Mutating an antibody Fv against flagella-related protein E

The target was putative flagella-related protein E from Methanocaldococcus jannaschii: MGEVFKMDGLASTILEVHKPAKLEDIPDEDPIAIILALKWLEYLCERAGVENVSDILDFYYMLGWLGDKALAKLLKFLKGIKVDEENVVEGSGKLNITDHIISLLFIERLNGKKISAELLDKIEWELRKIKKGAEQFYGI

The starting Fv was: VH: QITLKESGPTLVKPTQTLTLTCTFSGFSMNTPVYGVSWIRQPPGKALEWLALIYWNDEKDNNPSLKSRLTVTKDTSKNQVVLTMTNMDPVDTATYYCARGKVARAPRYWGQGTLVTVSS VL: DIQMTQSPSSLSTSVGDRVTITCRASQGILLFFAWYQQKPGKAPKLLIYEVDDLRSGVASRFSGSGSGTDFTFTISSLQPEDVATYFCQQSHKPPPTFGQGTKLEIK

This is the structural model for those sequences.
Amino acid sequence: MGEVFKMDGLASTILEVHKPAKLEDIPDEDPIAIILALKWLEYLCERAGVENVSDILDFYYMLGWLGDKALAKLLKFLKGIKVDEENVVEGSGKLNITDHIISLLFIERLNGKKISAELLDKIEWELRKIKKGAEQFYGI
Amino acid sequence: QITLKESGPTLVKPTQTLTLTCTFSGFSMNTPVYGVSWIRQPPGKALEWLALIYWNDEKDNNPSLKSRLTVTKDTSKNQVVLTMTNMDPVDTATYYCARGKVARAPRYWGQGTLVTVSS
Amino acid sequence: DIQMTQSPSSLSTSVGDRVTITCRASQGILLFFAWYQQKPGKAPKLLIYEVDDLRSGVASRFSGSGSGTDFTFTISSLQPEDVATYFCQQSHKPPPTFGQGTKLEIK
């Protein structure tokens, strides 16, 4: 870990997360997997804007985090979200390192790996504090 | 507005090396997941993918031509350069550069440049 | 390499007619599939990506469908400006490969 990423409690939590196994597929017959995938896509759409999510998924594919079938399935699900384009949330088009770590946690969960509910809740809580603090301090 | 334009010699003799330059505007070579491809089309025949250079300077070459192809980029000049060695009359084609996402259909194409290989 | 086989190789029909062109991949390519239009002396123009997504600015009479290995391109009502060669492309497995094309003409 370099000094460039000197972060408080969130950095410590992130260091405990291992690189995920590649997500090869999201089975049509697994409704929990589908719900997780849809929640992950909603998160990405909110953070980056709907127009940018396919680029982010392609980036994860090139990193080796997603397999061909998983990428195709996520792109297909994303088409369903784009049908609701009238409600498109404007995003920055860029994700920070925390957003990518959240993506890793979704990928681990989709692979059936047990990330403790406590750790996941802690990360989500820390993210809300960071977002709220940034809004108060910088008017974001 | 995204534009690409191919430039270089239109006539090359067999065994010579072809060097083509793609000059572009309206986009950055450093945009993640995007790249510039070289694609050719022999007269009356199907398009054939040649090479791709990625935002991170990684490259893919068509395996059937790998030993003959070199692709480089010059971000300061907004250029991508294709070099193809040991040209043969069967390499006569229109050469295009194009921009798109890696592993996707390119959305933006140059006008193409016809390269004829003959003595 | 994944082979892309188009049918028919040429087609002659009347203005206003429905046009259908098919493309078969030698193996499954998921949704990594596109259709192009190319007029003589011009660069290819991407019409449809990811099987059925129409590129912005492309007329709504153009459409795509299919899955797996079998894909279809349709012009609902042929217009004079649609005279061109149409071809498909897969981008699932390197190298990306193209169909041989379908030359569309008006009677």
């Amino acid at each position: 870990m370099g000094e460039v990423f000197k972060m408080d409690g969130l950095a410590s939590t992130i260091l405990e997360v291992h690189k995920p196994a590649k997500l090869e597929d999201i089975p049509d017959e697994d409704p929990i997997a589908i719900i997780l995938a849809l929640k992950w896509l909603e998160y990405l759409c909110e953070r980056a804007g709907v127009e940018n999510v396919s680029d982010i998924l392609d980036f994860y594919y090139m990193l080796g985090w997603l397999g061909d079938k998983a990428l195709a399935k996520l792109l297909k699900f994303l088409k369903g979200i784009k049908v609701d384009e009238e409600n498109v949330v404007e995003g920055s088009g860029k994700l920070n390192i925390t957003d990518h770590i959240i993506s890793l946690l979704f990928i681990e969960r989709l692979n059936g790996k047990k990330i403790s509910a406590e750790l996941l809740d802690k990360i989500e809580w820390e993210l809300r504090k960071i977002k709220k603090g940034a809004e108060q301090f910088y008017g974001i | 507005q995204i534009t690409l334009k191919e430039s270089g010699p239109t006539l090359v003799k067999p065994t010579q090396t072809l060097t083509l330059t793609c000059t572009f505007s309206g986009f950055s070579m450093n945009t993640p997941v995007y790249g510039v491809s070289w694609i050719r089309q022999p007269p009356g025949k199907a398009l054939e993918w040649l090479a791709l250079i990625y935002w991170n300077d990684e490259k893919d070459n068509n395996p059937s031509l790998k030993s003959r192809l070199t692709v480089t980029k010059d971000t300061s000049k907004n250029q991508v350069v294709l070099t193809m060695t040991n040209m043969d009359p069967v390499d006569t084609a229109t050469y295009y550069c194009a921009r798109g996402k890696v592993a996707r259909a390119p959305r933006y194409w140059g006008q193409g440049t016809l390269v004829t290989v003959s003595s | 390499d994944i082979q892309m086989t188009q049918s028919p190789s040429s087609l002659s029909t009347s203005v206003g007619d429905r046009v259908t062109i098919t493309c078969r991949a030698s193996q499954g390519i998921l949704l990594f599939f596109a259709w192009y239009q190319q007029k003589p002396g011009k660069a290819p123009k991407l019409l449809i990506y990811e099987v059925d997504d129409l590129r912005s600015g492309v007329a709504s009479r153009f459409s795509g469908s299919g899955s797996g290995t079998d894909f279809t391109f349709t012009i609902s009502s042929l217009q004079p400006e649609d005279v061109a060669t149409y071809f498909c492309q897969q981008s699932h497995k390197p190298p990306p490969t193209f169909g041989q094309g379908t030359k569309l003409e008006i009677k």

Numbering is sequential along each chain; antibody residues carry VH or VL, and all others are the target's. The site was helical, with VH over acidic Asp55 and Asp58 and nonpolar Phe59 and Met62, and VL covering Asp68 to Lys79. Every structure and binding outcome here was computed, not measured. Each design was built on the best so far, called the parent.

1. VH Lys101 to Asn replaced a CDR-H3 lysine that hydrogen-bonded to Ser54 and formed salt bridges with Asp55 and Asp58. Predicted binding held steady versus the parent, which was retained. The asparagine hydrogen-bonded to both aspartates while VH Arg104 picked up Ser54 and Asp55, probably compensating for the lost charge.

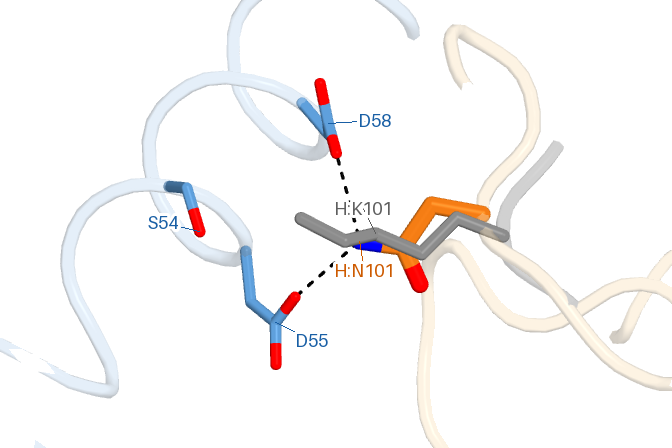
VH Lys101 to Asn, with the old side chain gray, the new one orange, and target Ser54, Asp55 and Asp58 blue. Here and below, any dashes link polar atoms that lie close in one sampled model; the text goes by what most predictions agree on, which may be fewer bonds.

2. VH Val33 to Lys and VH Val102 to Phe changed two valines that touched Met62, the first also meeting Asp55, Asp58 and Phe59. Predicted binding was worse than the parent's, and both were dropped. The lysine paired with Asp55, the phenylalanine lay against Asp58 and Met62, and the Fv shifted, separating VH Tyr34 from Asp55. Either larger side chain may have been hard to accommodate.

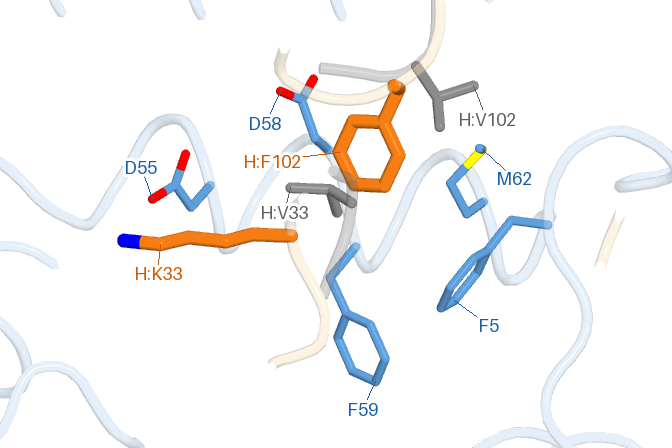
VH Val33 to Lys and VH Val102 to Phe, with Asp55, Asp58, Phe59 and Met62.

3. VH Trp55 to Tyr shrank a CDR-H2 ring resting on Met62. The complex was predicted to form about as readily, so the parent stayed. The tyrosine found no stable contact, but VH Pro32 now met Phe5 and Phe59, perhaps offsetting the loss.

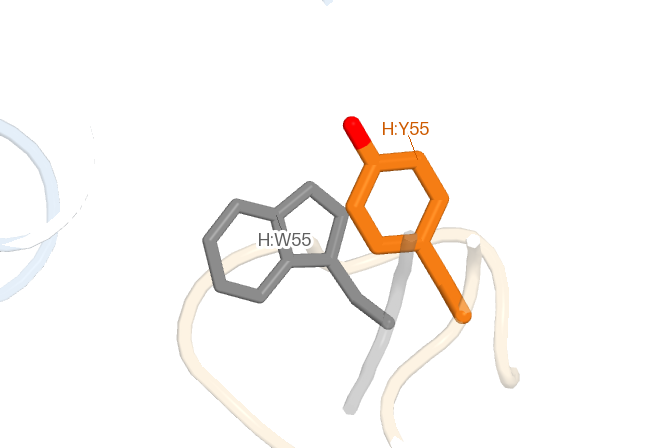
VH Trp55 to Tyr, with no target residue near enough to draw.

4. VH Val33 to Pro altered the CDR-H1 contact with Asp55, Asp58, Phe59 and Met62. Modelled binding held steady, and the parent was kept. The proline touched only Asp58, though new contacts with Met1 and Glu3 may have made up the difference.

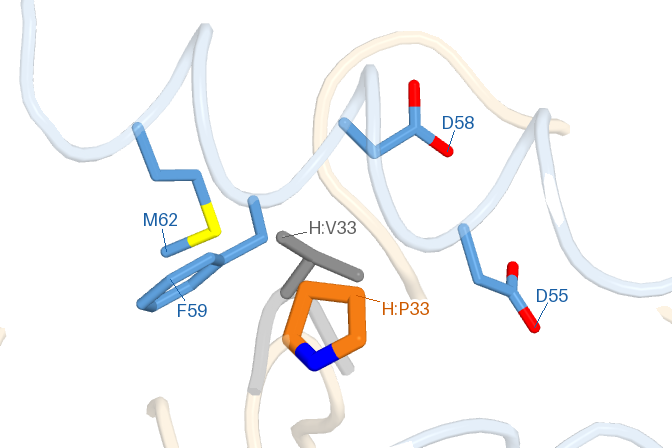
VH Val33 to Pro, with Asp55, Asp58, Phe59 and Met62.

5. VH Pro32 to Tyr put a large ring at a position without a stable target contact. Computed binding was worse than the parent's, and the proline stayed. The tyrosine reached Asn52 and Gly91 to Gly93 in a shifted complex that lacked the hydrogen bond from VH Tyr34 to Asp55. The new contacts apparently did not repay those lost.

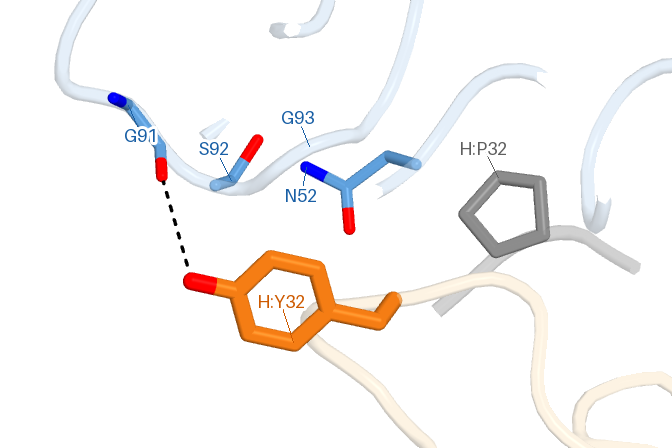
VH Pro32 to Tyr, with Asn52, Gly91, Ser92 and Gly93.

6. VH Tyr34 to Arg, VH Lys101 to His and VH Arg104 to Phe replaced residues that together bonded to Ser54, Asp55 and Asp58. The complex was predicted to form far less readily, and the set was discarded. The Fv could not be placed reliably, leaving no contacts to interpret. Removing both cationic partners of the aspartates was a plausible cause, but no single mutation could be blamed.

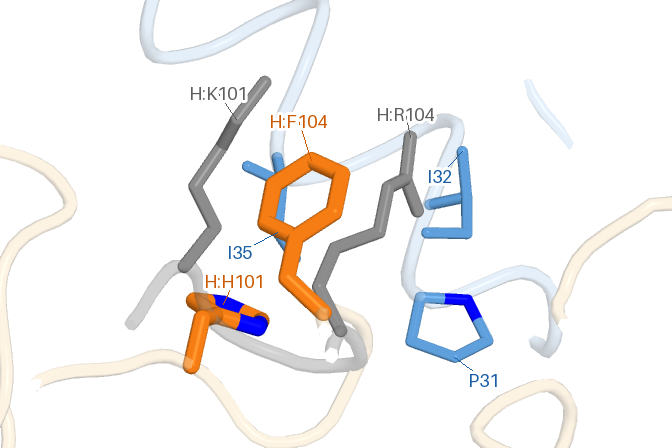
VH Lys101 to His and VH Arg104 to Phe, with target Pro31, Ile32 and Ile35.

7. VH Trp55 to Tyr and VH Val102 to Pro changed two contacts with Met62, while VL Asp53 to Ser replaced a salt-bridge partner of Lys79. Predicted binding improved slightly, making this the parent. Both new VH residues touched Met62, the proline added Tyr61, and the serine hydrogen-bonded to Lys79. VH Arg104 also gained Leu75. Proline may have steadied CDR-H3, although its contribution was not isolated.

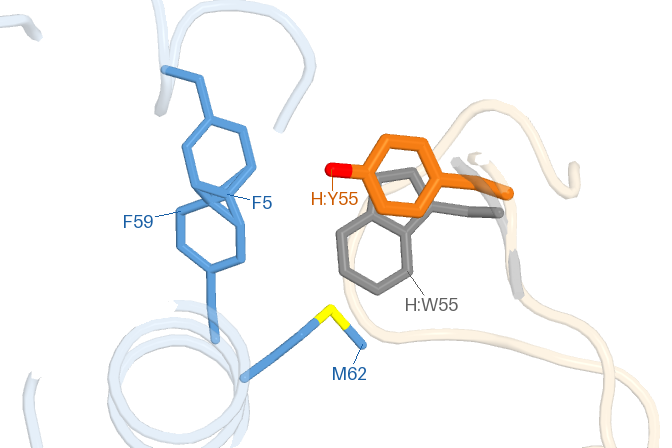
VH Trp55 to Tyr, with Phe5, Phe59 and Met62.

8. VH Ala103 to Leu enlarged a CDR-H3 residue that only grazed Tyr61. Predicted binding was better than the parent's, and the mutation was carried forward. The leucine settled against Tyr61, probably burying aromatic surface that a methyl group could scarcely reach.

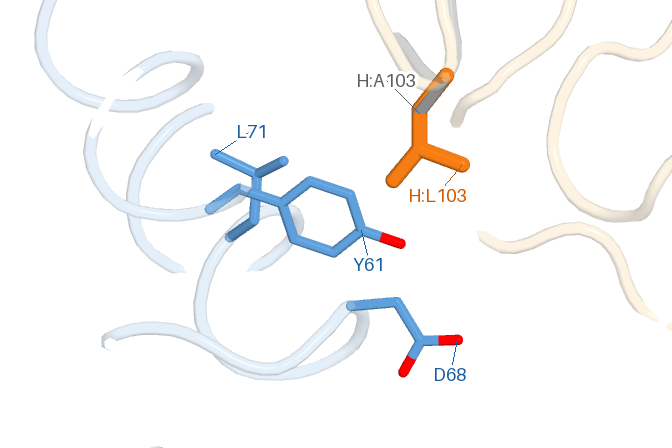
VH Ala103 to Leu, with Tyr61, Asp68 and Leu71.

9. VH Val36 to Ile and VL Pro96 to Lys changed CDR-H1 and CDR-L3 residues with no persistent target contact. The complex was predicted to form slightly more readily, and both joined the parent. Neither new residue engaged the target; VH Leu103 gained Asp68, while VH Lys101 lost its bridge to Asp58. These contacts did not clearly explain the gain.

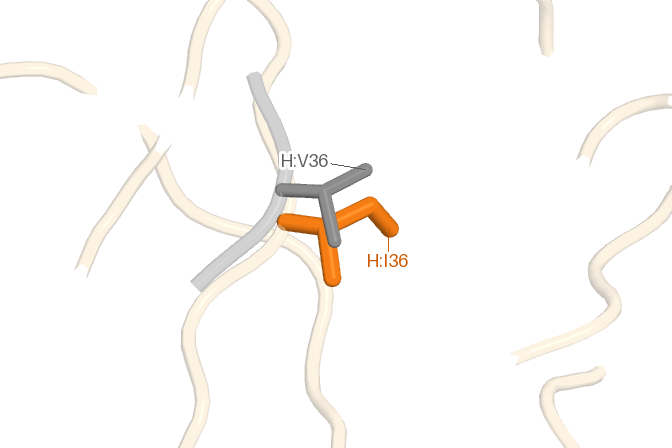
VH Val36 to Ile, with no target residue near enough to draw.

10. VH Met29 to Ile, VH Val33 to Pro and VL Pro94 to Leu came together. Only the valine had engaged the target, at Asp58, Phe59 and Met62. Computed binding held steady, so the parent remained. The new proline met Asp55 and Asp58, and the other two still made no stable contact. Proline again seemed tolerated at VH position 33.

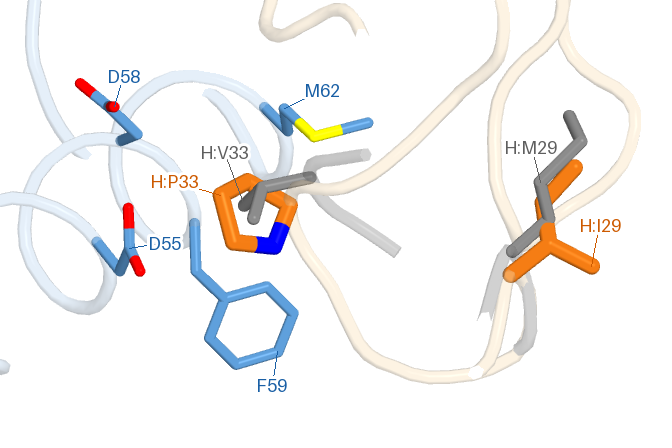
VH Val33 to Pro and VH Met29 to Ile, with Asp55, Asp58, Phe59 and Met62.

11. VH Val33 to Gly removed the side chain on Asp58, Phe59 and Met62; VH Tyr54 to Phe altered a ring on Met62; and VH Leu103 to Met changed the contact with Tyr61 and Asp68. Predicted binding was worse than the parent's, and none was kept. The phenylalanine and methionine retained those partners, whereas the glycine only brushed Phe59 and Met62. Lost valine packing was a likely cause, though it was not tested alone.

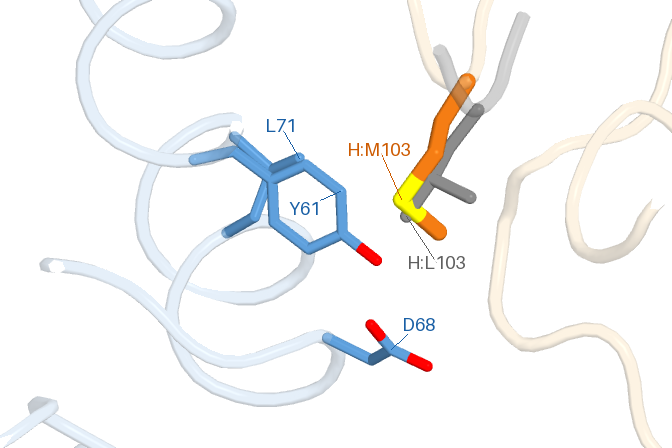
VH Leu103 to Met, with Tyr61, Asp68 and Leu71.

12. VH Arg104 to Val replaced a side chain that formed a salt bridge with Asp58 and leaned on Leu75. The complex was predicted to form less readily, so the arginine stayed. Valine hardly reached Asp58, and although VH Lys101 regained that bridge, arginine's combined length and charge seemed to matter.

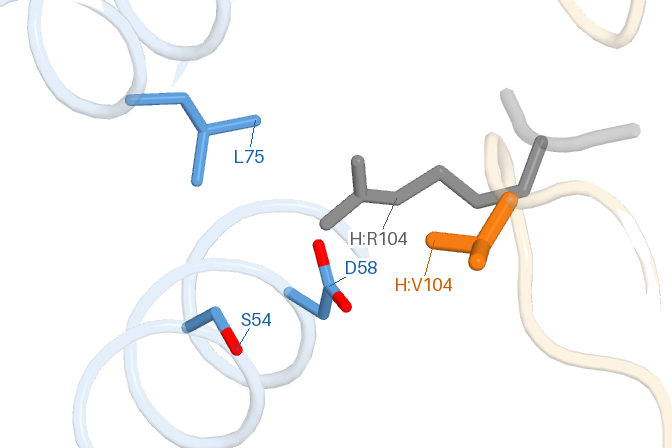
VH Arg104 to Val, with Ser54, Asp58 and Leu75.

13. VL Glu50 to Tyr changed a CDR-L2 residue that lay against Lys79 and made a backbone hydrogen bond with it. Predicted binding deteriorated slightly, and the parent stood. The tyrosine rested on Leu75 instead, which probably did not quite replace an acidic neighbour for Lys79.

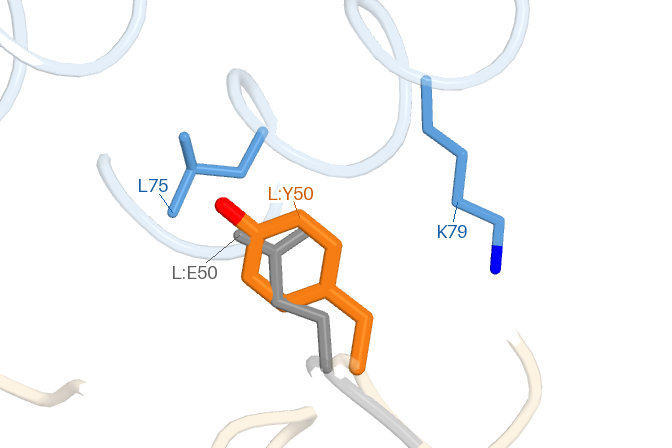
VL Glu50 to Tyr, with Leu75 and Lys79.

14. VL Phe32 to Tyr added a hydroxyl to the CDR-L1 ring seated on Leu71 and Ala72. Predicted binding was far worse than the parent's, and the mutation was rejected. No dependable arrangement of the complex emerged. The hydroxyl may have lacked room or a hydrogen-bond partner on this nonpolar patch.

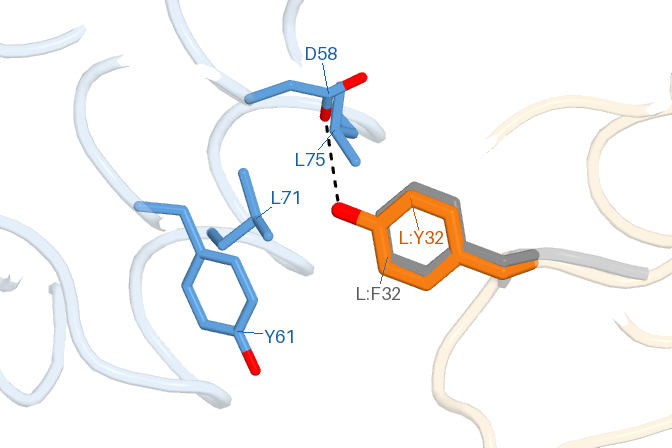
VL Phe32 to Tyr, with Asp58, Tyr61, Leu71 and Leu75.

The best overall was design 9: VH: QITLKESGPTLVKPTQTLTLTCTFSGFSMNTPVYGISWIRQPPGKALEWLALIYYNDEKDNNPSLKSRLTVTKDTSKNQVVLTMTNMDPVDTATYYCARGKPLRAPRYWGQGTLVTVSS VL: DIQMTQSPSSLSTSVGDRVTITCRASQGILLFFAWYQQKPGKAPKLLIYEVDSLRSGVASRFSGSGSGTDFTFTISSLQPEDVATYFCQQSHKPPKTFGQGTKLEIK

In VH it carried Val36 to Ile, Trp55 to Tyr, Val102 to Pro and Ala103 to Leu; in VL, Asp53 to Ser and Pro96 to Lys. Its predicted binding was far better than the starting Fv's, and its interface was modelled with confidence.

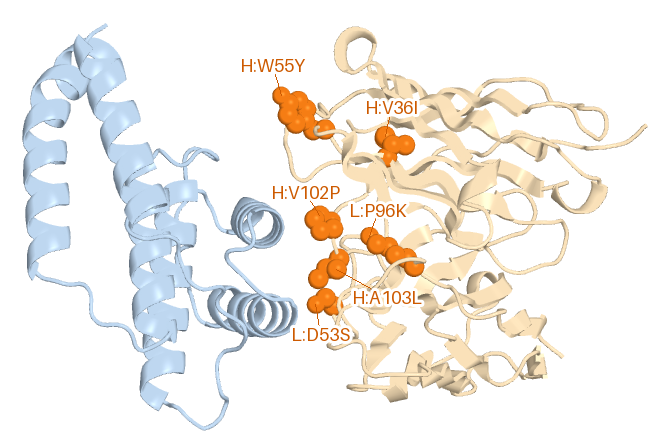
The final complex, with the target pale blue, the Fv pale orange and the mutated side chains as orange spheres.

The predictions favored a nonpolar centre flanked by complementary charges. In the centre, VL Phe32 covered Leu71 and Ala72 beside VL Leu30 and VL Leu31, while VH Val33, VH Tyr54 and VH Pro102 surrounded Met62. Tyr61 was better served by leucine than alanine at VH position 103, the only gain traced to one mutation. Asp55 and Asp58 suited cations or hydrogen-bond donors: VH Arg104, VH Tyr34, and lysine or asparagine at VH position 101. Lys79 suited acidic and polar partners in VL Glu50, VL Asp52 and VL Ser53.

The predictions argued against tyrosine at position 32 of either chain or at VL position 50, and against a short nonpolar residue at VH position 104. VH position 33 accepted compact valine or proline; lysine and glycine there were suspect, but appeared only alongside other mutations.